Biochemist: The target is a DUF1876 domain-containing protein: MIATEEWSVTIYIDEREDRTHAEARLHRQHQPEVRANGLARRNPQDSNVPRIGAELAASRALSQLAHQLLDDSIADVEQATGEPAYFHG

The starting nanobody, numbered sequentially, is: EVQLVESGGGLVQAGGSLRLSCAASGFTISTYGKYWYRQAPGKEREWVAAITLPDRILYADSVKGRFTISRDNSKNTVYLQMNSLKPEDTAVYYCNVKKWDLGLILTEYWGQGTQVTVSS

Predicted complex (target, then binder):
Amino acid sequence: MIATEEWSVTIYIDEREDRTHAEARLHRQHQPEVRANGLARRNPQDSNVPRIGAELAASRALSQLAHQLLDDSIADVEQATGEPAYFHG
Amino acid sequence: EVQLVESGGGLVQAGGSLRLSCAASGFTISTYGKYWYRQAPGKEREWVAAITLPDRILYADSVKGRFTISRDNSKNTVYLQMNSLKPEDTAVYYCNVKKWDLGLILTEYWGQGTQVTVSS
């Protein structure tokens, strides 16, 4: 029998005239919250489209969160085995 | 040029202490997982300690409570404080940094190693 588990990610967006900041928060049952951040700055060469900044900042925050989870998984495997872990994609 | 350079190894009597340093140049260690490994003669290389991102610290069971990993980002340096050393800690100690991308492509750097010899 396999128990199901639900995780949630909430992204908080803070938009400024010259930048957008995103913070992604991962909630897991019985584990500490994980937070990751993404930033997008307005390029003077780009048109000012506010939603593009939010999408880019959120994308960067989610990418950072995914990397944190991967790094944690690698560290956990190495701790359990006592030797370096290597993966194939 | 990218380099990791270990220092601080040497000969020490059982029960003694050593502090290893690993200075990085050509890149910034803050964005990498930071690891110490060791290899005794005739044995496979084994993991000793890690600082993952953002700063999760892990130790192999054989060194927990005796060794302390740390880093100083302003000096681009990783440390391993080794206390209560035993003859079985005798090995070449390697500094290592790793960054995996989401496609599971590894960027990895190794130092040359520094010898630690613990005499009885």

Structural biologist: Every structure and binding outcome here comes from computation rather than measurement.

Biochemist: The first step is T52M, in the nanobody's CDR2. What does the threonine touch?

Structural biologist: That is unclear, because the starting design has no reliable placement on the target. Predicted affinity falls with methionine, and the placement stays uncertain, so the start remains the current lead.

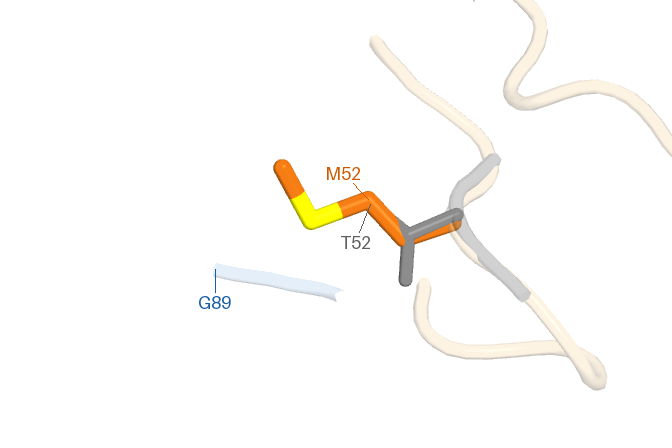
T52M near target G89, with the old binder overlaid on the new pose; old side chains are gray, new ones orange and target residues blue. In every panel, a dashed line is a polar contact in that particular model; the text goes by what most predictions agree on, which may be fewer bonds.

Biochemist: What about T52I, which keeps threonine's branching but drops its hydroxyl?

Structural biologist: It underperforms the start in silico. Neither design docks convincingly, so contacts cannot explain why.

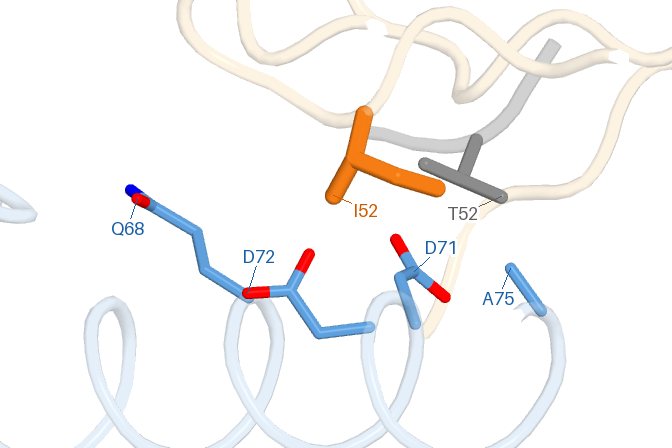
T52I with target Q68, D71, D72 and A75.

Biochemist: And R56N with L58Y, both in CDR2?

Structural biologist: Neither original residue has known partners. The pair is predicted to destabilize the complex, which remains poorly defined, and their effects cannot be separated.

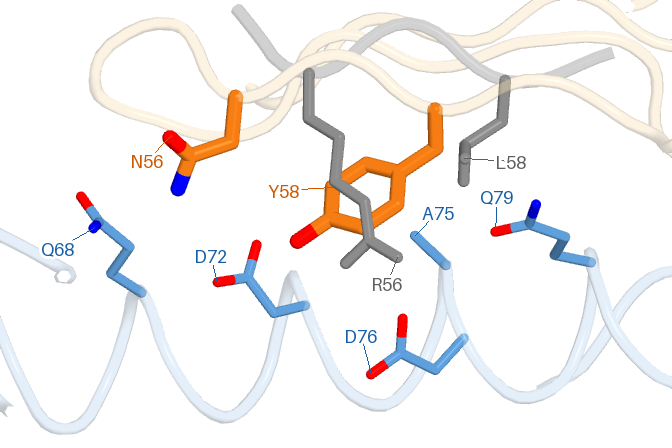
R56N and L58Y with target D72, A75, D76 and Q79.

Biochemist: Suppose only that leucine changes, as L58Q?

Structural biologist: Predicted affinity falls. A hydrophobic side chain may suit this position, but without a trustworthy pose that is speculation.

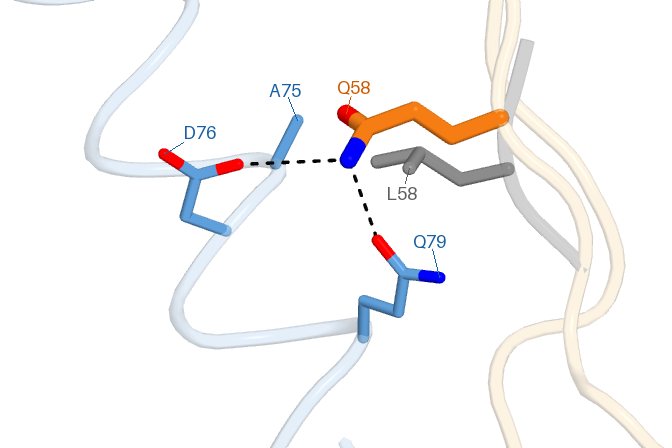
L58Q with target A75, D76 and Q79.

Biochemist: How about L53D in CDR2 with L102R in CDR3?

Structural biologist: Two leucines with unknown contacts become charged, and the variant underperforms in silico. Its position on the target is unresolved, leaving the cause open.

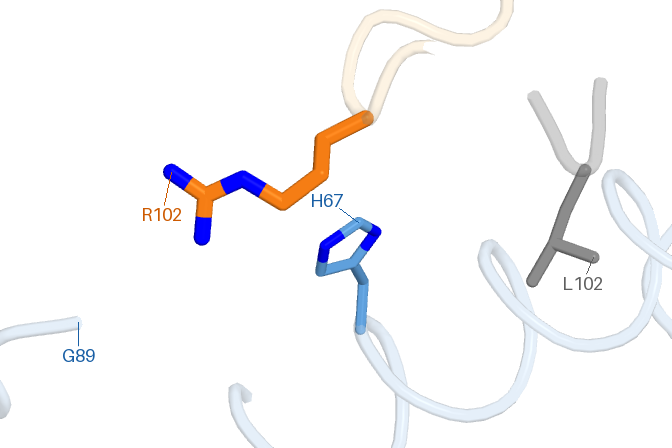
L102R with target H67 and G89, the old binder overlaid on the new pose.

Biochemist: What does R56T do?

Structural biologist: It trades a long, positive side chain for a short, neutral one, and predicted affinity falls below the start's. No dependable pose emerges to explain it.

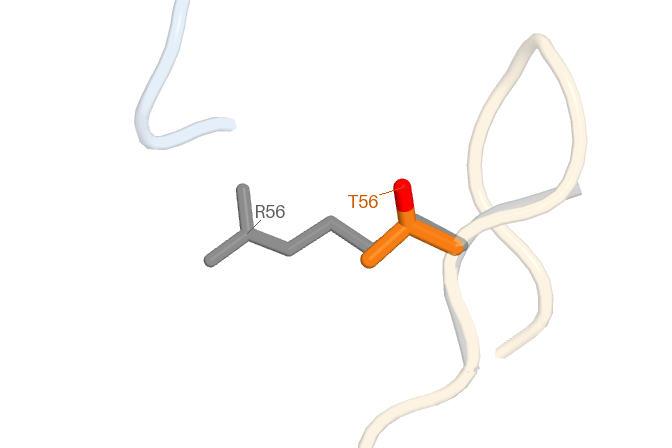
R56T, the old binder overlaid on the new pose, with no target residue close enough to draw.

Biochemist: Next, P54S in CDR2 comes with W100Q in CDR3.

Structural biologist: Neither the proline nor the tryptophan has identifiable contacts. This pair outperforms the start in silico and becomes the current lead, now with a credible pose. Binder S54 hydrogen-bonds to target D72. Binder Q100 rests against target L70, Y86 and F87 and hydrogen-bonds to the F87 backbone. Glutamine may fit because it combines packing with a polar tip, and losing proline may relax CDR2, but neither replacement can take sole credit.

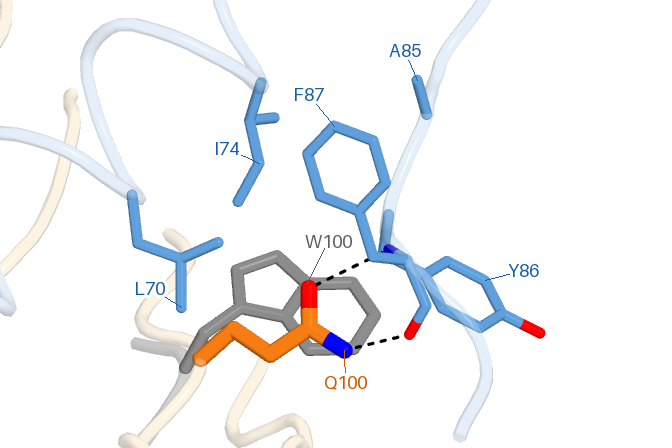
W100Q with target L70, I74, A85, Y86 and F87.

Biochemist: From there, what about S54R with L102R?

Structural biologist: The serine bonds to target D72, and the leucine lies against target A66 and H67. Predicted affinity falls sharply, and the pose becomes unreliable. Either arginine might be too bulky or costly to bury, so both replacements are dropped.

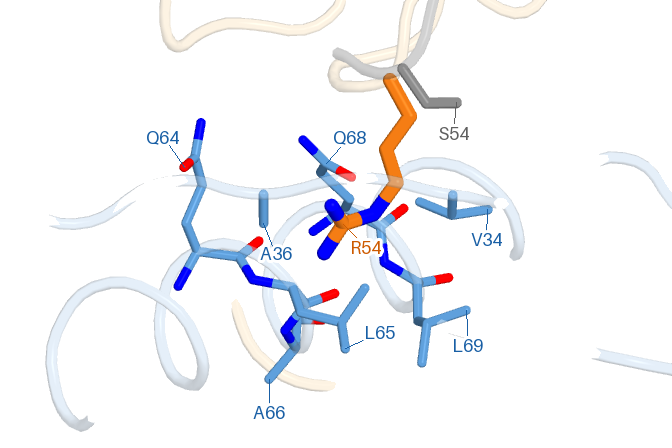
S54R with target V34, Q64, L65 and Q68, the variant overlaid on the earlier pose.

Biochemist: And G103S, in CDR3?

Structural biologist: The glycine makes no consistent contact with the target. Serine is predicted to stabilize the complex and joins the current lead. It makes no lasting contact either, though the backbone of binder G33 gains a hydrogen bond to target D71. The effect is probably indirect, perhaps through a less flexible loop.

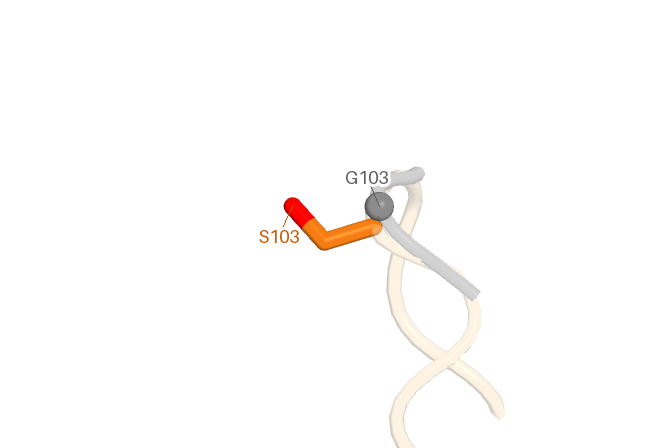
G103S, with no target residue close enough to draw.

Biochemist: What happens with Y35R, in CDR1?

Structural biologist: The tyrosine sits against target A75 and E78. Predicted affinity rises sharply, and the current lead takes on this replacement. Arginine forms salt bridges with target D71 and E78, which lie on the same face of a helix. Meanwhile binder S54 gains packing against target Q68, and binder Q100 against target I74. The G33 hydrogen bond disappears, as does contact between binder W110 and target P84. Pairing one long, positive side chain with two carboxylates likely outweighs those losses.

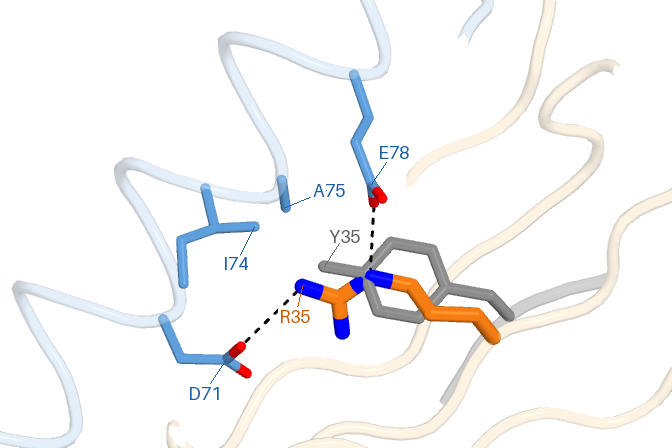
Y35R with target D71, I74, A75 and E78.

Biochemist: How does T52L fare on that background?

Structural biologist: Here the threonine touches target D71 and D72 and hydrogen-bonds to D72. Leucine underperforms the current lead in silico by a wide margin. It contacts target D72 and A75 but cannot make that bond. Binder S54 also loses its D72 bond, and binder L53 leaves target H67 and Q68. New packing elsewhere, including binder R45 and W110 on target P84, fails to compensate. A small hydroxyl-bearing residue probably seats CDR2 better, consistent with the earlier methionine and isoleucine results.

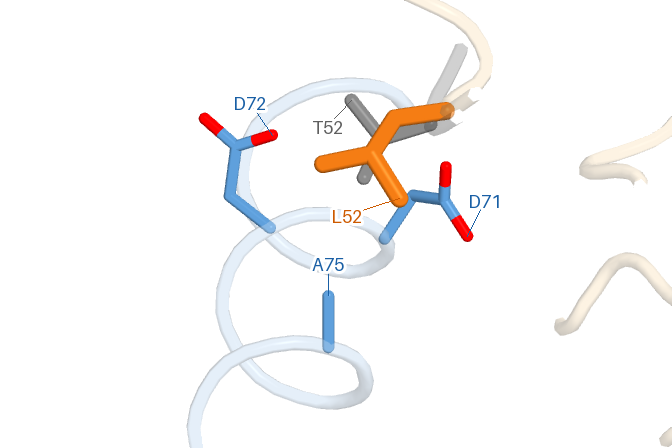
T52L with target D71, D72 and A75.

Biochemist: What about Y32F, in CDR1?

Structural biologist: The tyrosine has no persistent target partner, and predicted affinity is essentially unchanged. Phenylalanine has none either, so the hydroxyl seems unimportant. The current lead keeps tyrosine.

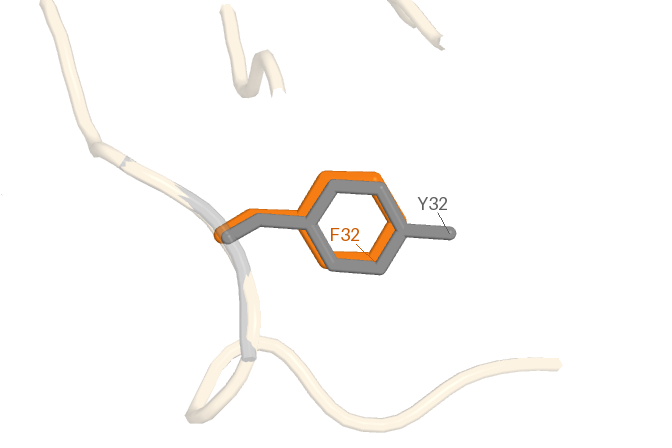
Y32F, with no target residue close enough to draw.

Biochemist: And K34N, nearby?

Structural biologist: That lysine also makes no regular target contact. The variant roughly matches the current lead in silico and is not adopted. Asparagine stays out of the interface too, and a new contact between binder K99 and target H67 brings no evident benefit.

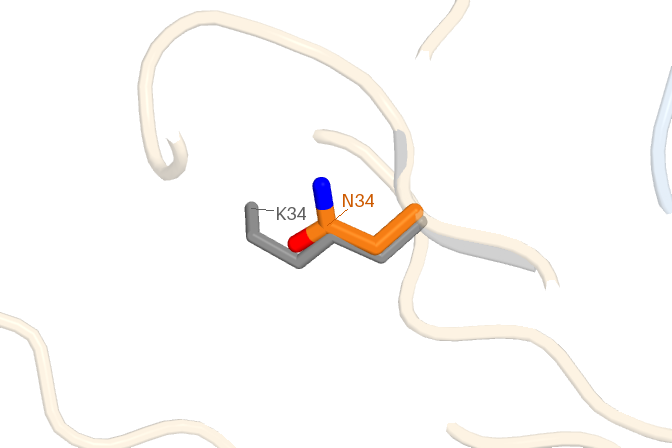
K34N, with no target residue close enough to draw.

Biochemist: What of I51P in CDR2 together with L104I in CDR3?

Structural biologist: The isoleucine only grazes target D71, while the leucine meets target G89. The pair is predicted to destabilize the complex greatly and is discarded. Neither new residue holds a target contact. Binder R35 gains packing on target A75 and E78, and binder S54 on target V34. However, binder Y37, Q100 and L102 lose packing on target E78, I74 and A66, respectively. Proline may distort the backbone leading into CDR2, though the CDR3 replacement could also be responsible.

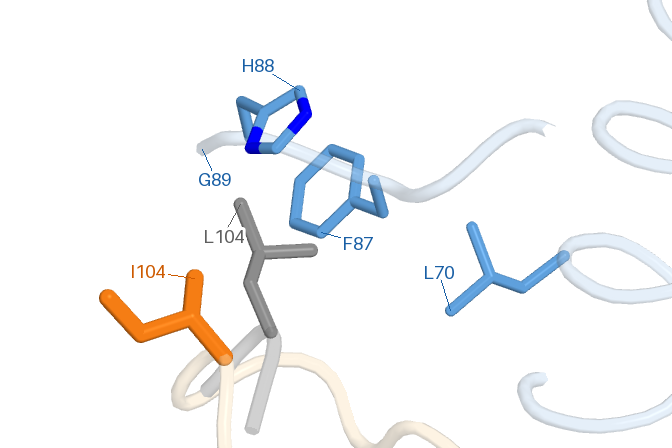
L104I with target L70, F87, H88 and G89.

Biochemist: What does S54A do?

Structural biologist: The serine touches target Q68 and hydrogen-bonds to target D72. Predicted affinity holds about level, and serine stays. Alanine keeps the Q68 contact without the bond, suggesting that the hydroxyl is dispensable and a small side chain suffices.

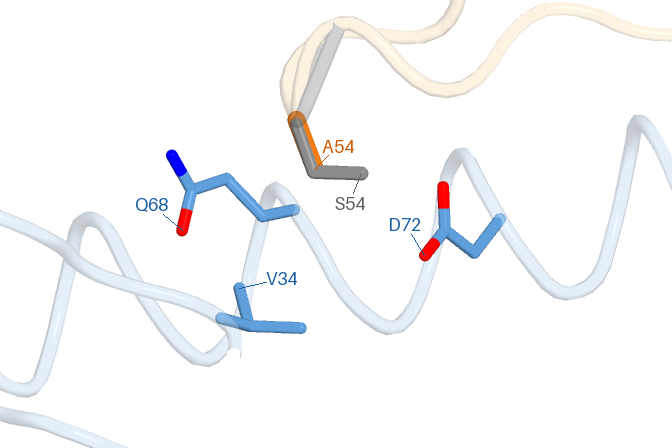
S54A with target V34, Q68 and D72.

Biochemist: And R35G?

Structural biologist: The arginine bridges target D71 and E78. With glycine, predicted affinity falls. Both salt bridges vanish, and binder E44 comes close to target E83, a like charge. With the tyrosine comparison, this suggests that the position benefits from a positive charge reaching the helix.

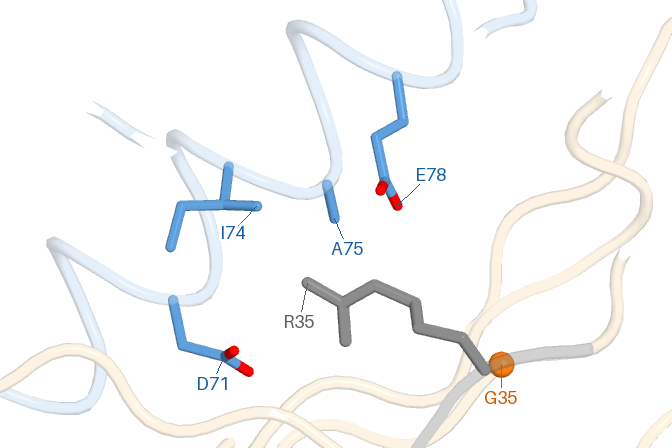
R35G with target D71, I74, A75 and E78.

Biochemist: Which design comes out best overall?

Structural biologist: The one carrying Y35R, P54S, W100Q and G103S. It far outperforms the start in silico and has a confidently predicted interface: EVQLVESGGGLVQAGGSLRLSCAASGFTISTYGKRWYRQAPGKEREWVAAITLSDRILYADSVKGRFTISRDNSKNTVYLQMNSLKPEDTAVYYCNVKKQDLSLILTEYWGQGTQVTVSS

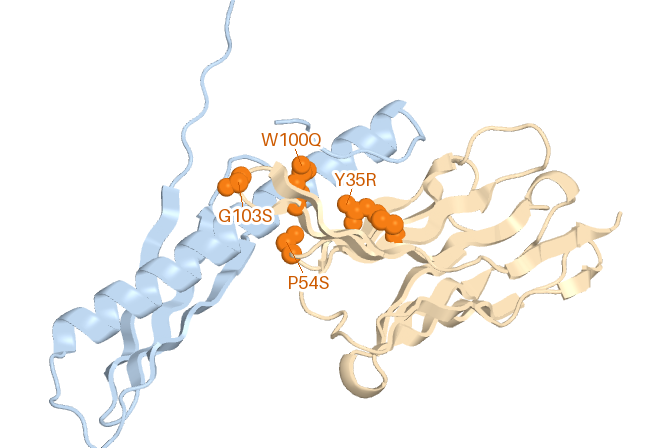
The final complex, with the target pale blue, the binder pale orange and side chains that differ from the start as orange spheres.

Biochemist: So what does this target want from a binder?

Structural biologist: The predictions favor positive side chains facing its acidic helix. Binder R35 pairs with target D71 and E78, binder K98 with E78, and binder R56 with target D76. Hydrogen-bond donors add to this, notably a compact threonine at binder position 52 for target D72, and framework Y37 for target E78. A small residue is enough at binder position 54.

Packing surrounds these polar contacts. Binder L53, L58, L102 and W47 lie along the helix, while binder L104 and L106 meet the target's terminal loop. Binder Q100 spans both regions, touching target L70, I74 and Y86 and bonding to the F87 backbone. Serine is favored over glycine at binder position 103, apparently indirectly.

The predictions disfavor larger hydrophobic residues at binder position 52 and losing arginine at 35. They also disfavor S54R with L102R and I51P with L104I, though only as pairs. Positive charge appears to help where it can reach a target carboxylate, rather than wherever it is added.